Designing a minibinder against a MOSC domain-containing protein

The site on this MOSC domain-containing protein from Pseudomonadota posed a problem of charge and shape. It consisted mostly of loops, in which arginines and lysines lay beside prolines, glycine and exposed backbone. Covering such a surface displaces water from charged and polar groups, so a binder has to offer them new partners while also fitting the nonpolar patches between them.

Target sequence: MSNYIGQVIGIARRKTKRARMETLTQGTISNDHGLEGDFRGKPGPRQFSILTEEGWKEACKELSQELDWTIRRANLFIKGLDLKKTVGKQLSIGTVTFEITDELDPCSRMEEQVTGLKKALTDNWRGGILCRVISGGTINIDDRITLEETPIS

Starting sequence of the 90-residue minibinder: MDKEILKMILELNDKEIIIAILDAHDYFSNKQIEEMKEKFLANPGPQSFFKIIKEAFEEFGKKWGLTEKNISDQLYDYVKDDHEKIMANR

Every structure and binding effect described here was computed, and none was measured. Each candidate carried a single binder mutation and was compared with the parent, meaning the best design up to that point.

1. Y27->Q, in a binder loop, was predicted to impair binding. The tyrosine had only grazed the target's F39 and R46, yet with glutamine the binder could not be placed with confidence. Such light contact did not readily explain the loss; the ring may have helped to shape its own loop. The starting design remained the parent.

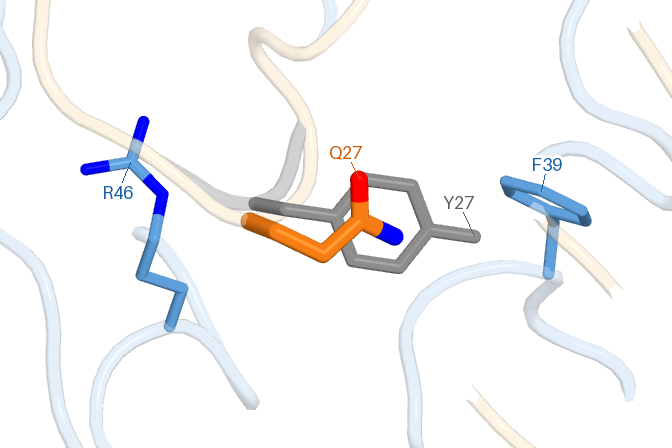
Binder mutation Y27->Q beside target F39 and R46, with the old side chain in gray, the new one in orange and target residues in blue. Only one of the repeated predictions is pictured each time, with dashes for its possible hydrogen bonds; a bond that most other predictions lack is treated as absent in the text.

2. With W64->E in helix 4, predicted binding was reduced. Tryptophan had rested against the target's P45, T101 and R132, whereas the glutamate candidate had no reliable bound arrangement. An acid might seem a natural partner for arginine, but it probably could not replace the broad surface of the indole ring. W64 was retained.

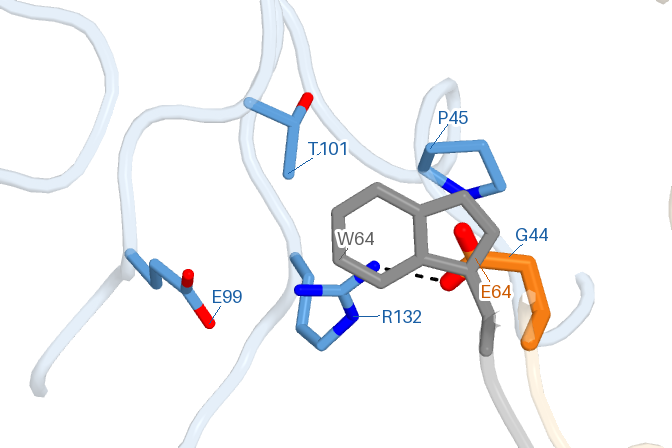
W64->E, shown with target G44, P45, E99, T101 and R132.

3. The helix 5 mutation Q74->R greatly reduced predicted binding and was discarded. Glutamine had lain against the target's K42 and formed a hydrogen bond to the backbone of P43. No convincing complex emerged with arginine, which was plausibly too long for that geometry and would also have brought positive charge close to the lysine.

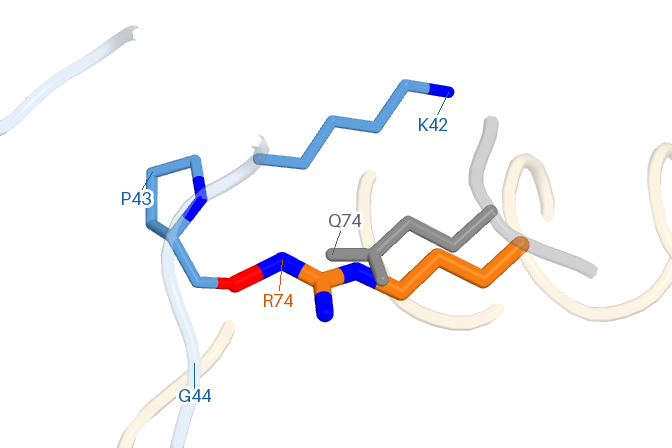
Q74->R next to target K42, P43 and G44.

4. F28->Q, another loop mutation, was predicted to impair binding severely. Phenylalanine had made only marginal contact with the target's R46, and the candidate's placement was uncertain. The contacts alone did not account for so large an effect, although a role for the ring in supporting the binder's loop could. The parent kept F28.

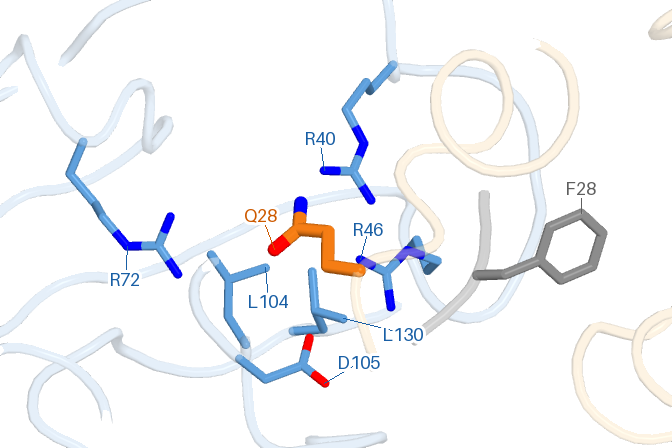
F28->Q, with the variant laid onto the earlier design's pose, among target R40, R46, R72, L104, D105 and L130.

5. Predicted binding fell sharply with H25->M, in the same loop. Histidine had hydrogen-bonded to both the side chain and the backbone of the target's D105 and leaned on C107, while its own backbone bonded to R46. Methionine, which lacks the ring's shape and polar nitrogens, gave no trustworthy model of the complex and was not kept.

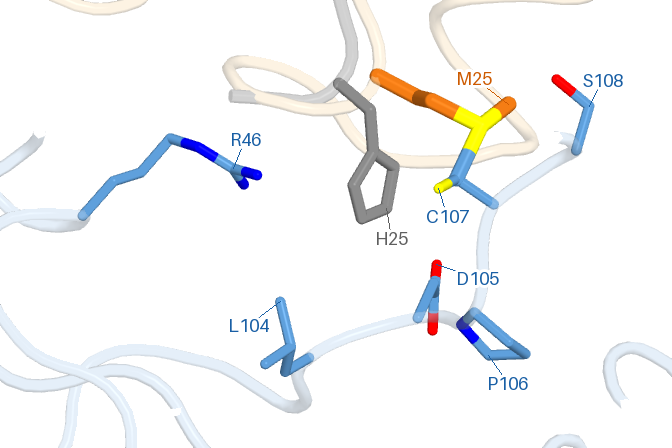
H25->M near target R46 and the stretch from L104 to S108.

6. N70->Q in helix 5 improved predicted binding. Both amides only brushed the target's P43, so the extra methylene group made no evident new interaction. Elsewhere, binder D26 lost its packing and backbone hydrogen bond with target R40, and binder D81 no longer lay against target K17. These changes left the gain unexplained. The candidate became the parent.

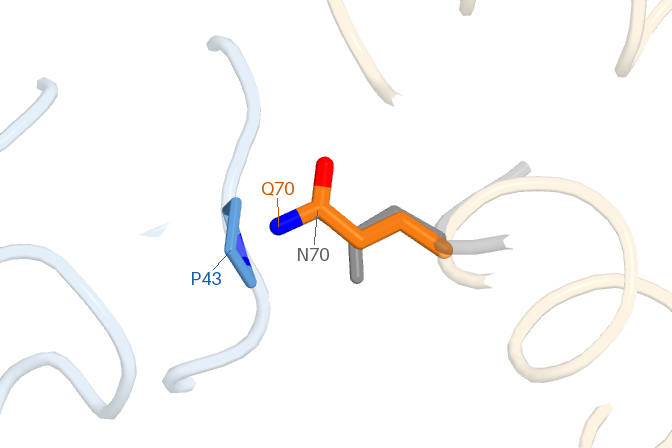
N70->Q beside target P43.

7. The loop mutation L66->D strongly reduced predicted binding relative to the new parent. Leucine had made a nonpolar contact with the target's P43; with aspartate, no dependable binding mode was found. A carboxylate is costly to remove from water, and a proline ring presumably offered it nothing in return, however basic the wider site. L66 stayed.

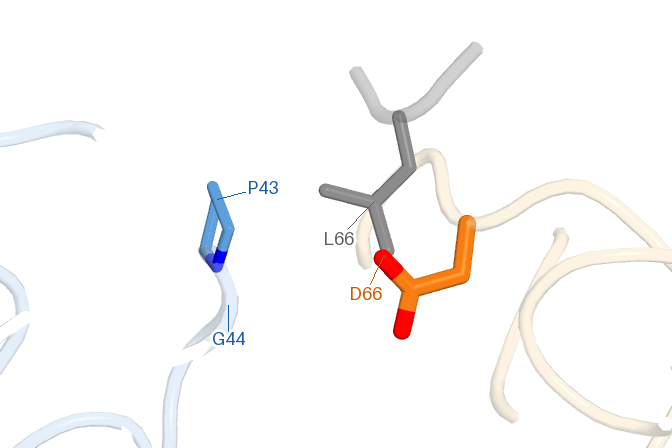
L66->D with target P43 and G44.

8. After K85->R in helix 5, predicted binding was essentially unchanged. Lysine had pressed against the target's R18, bringing like charges together. Arginine lost that packing but still held a positive charge near R18, so any repulsion probably persisted. The mutation was not carried forward.

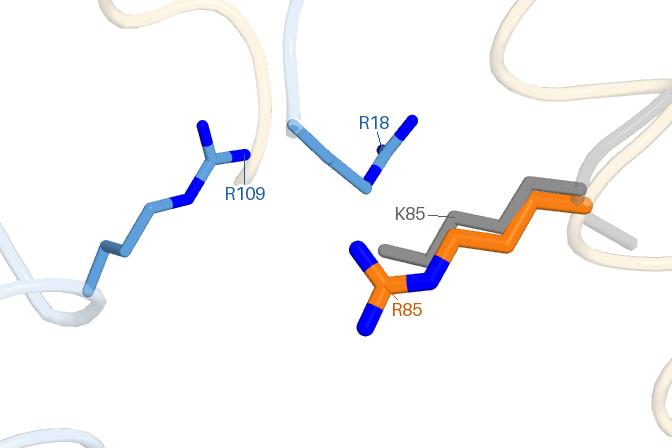
K85->R alongside target R18 and R109.

9. H25->Q was predicted to impair binding greatly. In the parent, this loop histidine touched the target's C107 and made a backbone hydrogen bond to R46. The glutamine candidate could not be positioned reliably and was dropped. Since glutamine is polar and methionine nonpolar, their similar results suggested that a flexible chain of either kind fitted poorly in place of the compact ring.

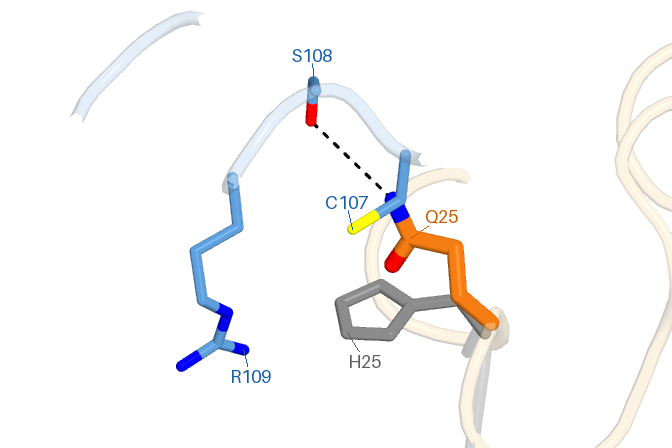
H25->Q near target C107, S108 and R109.

10. A large reduction in predicted binding followed Q74->F in helix 5. The parent's glutamine met the target's K42 and hydrogen-bonded to the P43 backbone, while the candidate yielded no credible complex. Phenylalanine is uncharged, so repulsion could not explain both this result and that of arginine. More likely, the position needed a hydrogen-bond donor of modest size. Q74 was kept.

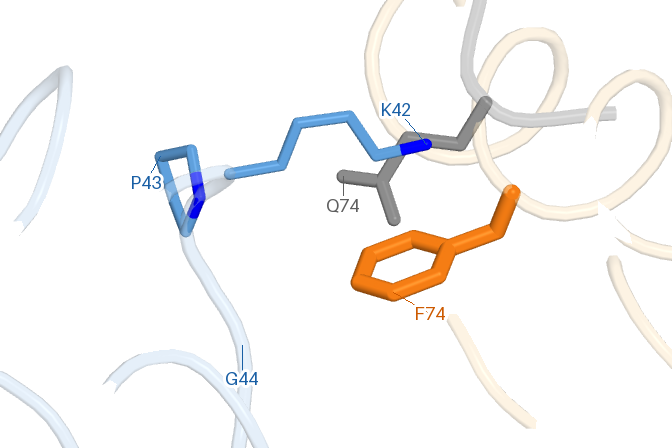
Q74->F, shown with target K42, P43 and G44.

11. H25->G, which removed the loop residue's side chain, reduced predicted binding. Glycine preserved the backbone hydrogen bond to the target's R46 but gave up the contact with C107. The penalty was milder than with methionine or glutamine, perhaps because an empty space disturbed the loop less than an ill-fitting side chain did. Histidine remained in the parent.

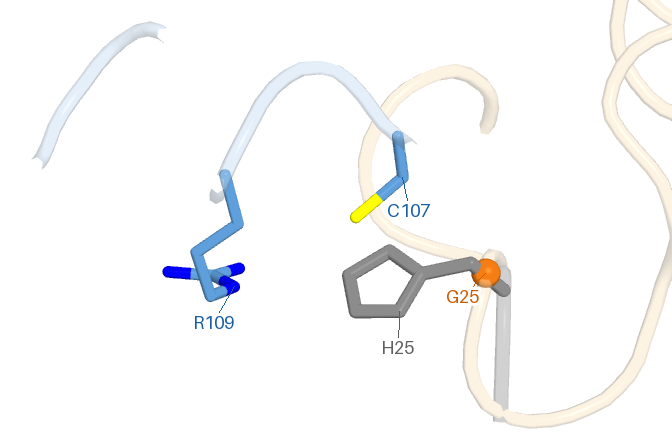
H25->G beside target C107 and R109.

12. For the neighboring loop mutation D26->Y, predicted binding was greatly reduced. Aspartate had formed salt bridges with the target's R14 and R40 and sat against F39. With tyrosine, the binder's position became uncertain. An aromatic ring might in principle pair with F39, but lost charge and added bulk probably outweighed any such benefit. The candidate was set aside.

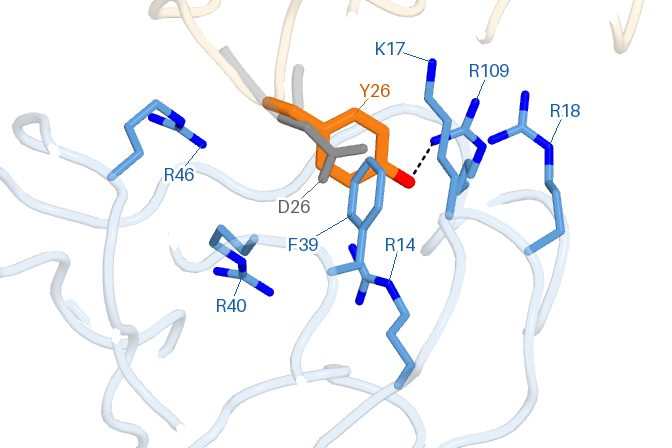
D26->Y among target R14, K17, R18, F39, R40, R46 and R109.

13. K85->Q in helix 5 was predicted to improve binding. Glutamine lay against the target's R18 as lysine had, but without a positive charge, and binder D81 regained its packing against target K17. Relief of repulsion was the likely cause, consistent with the lack of change when arginine occupied this position. This candidate, carrying Q70 and Q85, became the parent.

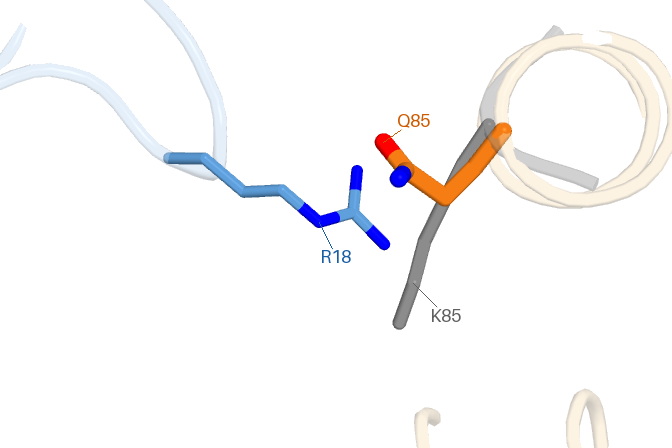
K85->Q next to target R18.

14. W64->E, repeated on this parent, reduced predicted binding drastically. The helix 4 tryptophan had still covered the target's P45, T101 and R132, and glutamate again left the complex poorly defined. The mutations in helix 5 had apparently not made that packing dispensable, and W64 was retained.

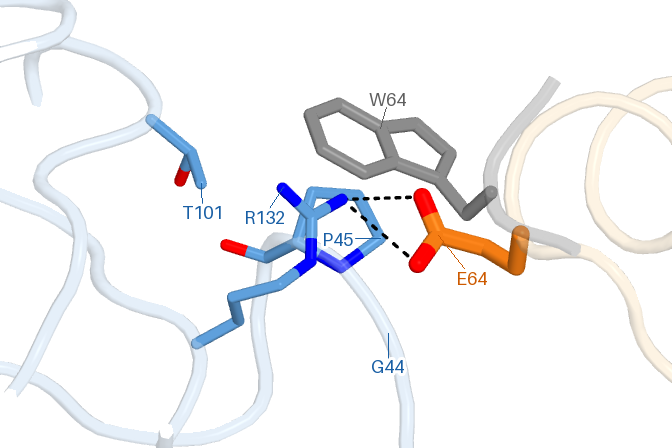
W64->E near target G44, P45, T101 and R132.

15. The loop mutation F28->V brought a steep drop in predicted binding and was rejected. Phenylalanine had scarcely reached the target's R46, yet valine gave no reliable placement. As both polar glutamine and small, nonpolar valine fared badly, the ring's size or shape may have mattered, possibly for packing within the binder.

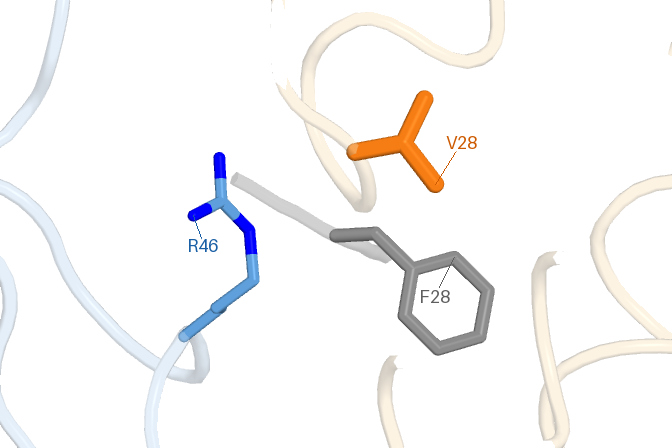
F28->V beside target R46.

16. W64->H in helix 4 was predicted to impair binding severely. In place of tryptophan's packing against the target's P45, T101 and R132, there was no well-defined interface to inspect. Histidine is aromatic but smaller and more polar, so, like glutamate, it probably supplied too little nonpolar surface. The parent stayed as it was.

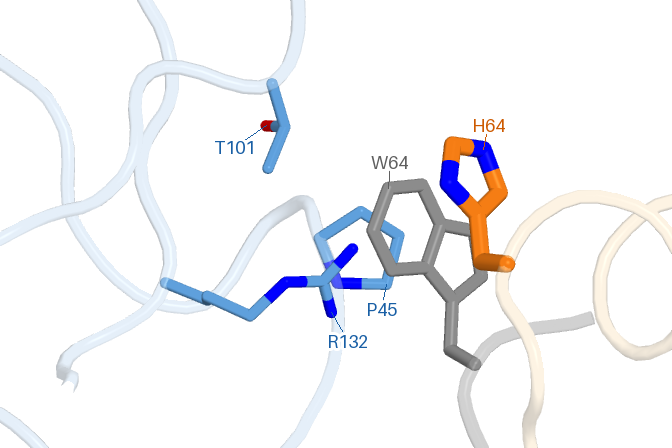
W64->H with target P45, T101 and R132.

17. With F60->Q, also in helix 4, predicted binding was improved. Glutamine rested on the target's P45 just as phenylalanine had, while binder D81 lost its packing against target K17. The contacts offered no clear reason for the gain; an amide may have suited the polar surroundings better while still covering the proline. The candidate became the parent.

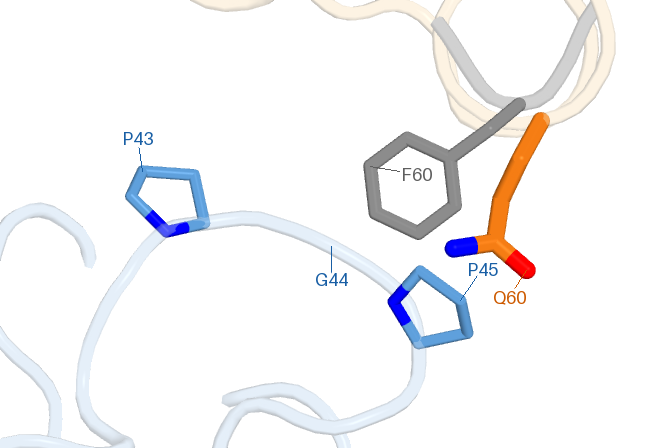
F60->Q alongside target P43, G44 and P45.

18. N30->R in helix 3 greatly reduced predicted binding. Asparagine had nestled against the target's D105, bonded to it through the binder's backbone, and hydrogen-bonded to the backbone of target P106. Arginine kept only the packing against D105, and the salt bridge between binder D82 and target R18 also disappeared. The longer, charged side chain may have shifted the binder enough to disturb another part of the interface. N30 was kept.

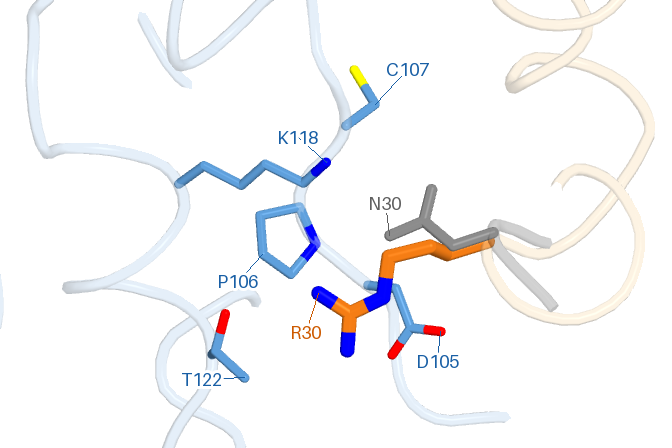
N30->R among target D105, P106, C107, K118 and T122.

The best design overall was candidate 17, which combined N70->Q, K85->Q and F60->Q. Its predicted binding was greatly improved over the start, and its interface was modelled with confidence.

Final sequence: MDKEILKMILELNDKEIIIAILDAHDYFSNKQIEEMKEKFLANPGPQSFFKIIKEAFEEQGKKWGLTEKQISDQLYDYVKDDHEQIMANR

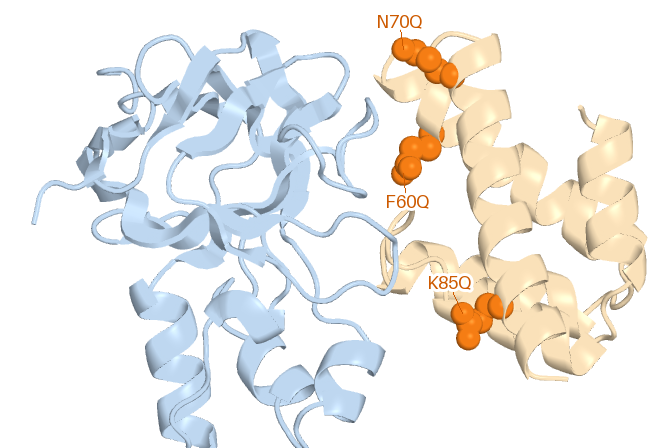
The whole final complex, with the target in pale blue, the binder in pale orange and side chains that differ from the start as orange spheres.

The predictions favored a binder that met the target's basic residues with well-placed acids. In the final model, binder D26 paired with target R14 and R40, binder D23 with target K17, R18 and R109, and binder D82 with target K17 and R18; of these acids, only D26 was varied. At binder position 85, neutral glutamine was preferred to a positive side chain, and in the final complex it hydrogen-bonded to target R18.

Along the target's loop from K42 to P45, the predictions favored a large aromatic ring at binder position 64, nonpolar leucine at 66, and glutamine at 74 to reach the backbone. Glutamine was also preferred at 60 and 70, for less clear reasons. Against target D105 to C107, the favored binder residues were the compact H25 and the short amide N30, with Y27 and F28 kept aromatic despite their sparse contacts. The changes to avoid, by these predictions, were acids at the packing positions 64 and 66, smaller side chains at 27, 28 or 64, bulkier ones at 26, 30 or 74, and loss of the histidine ring at 25.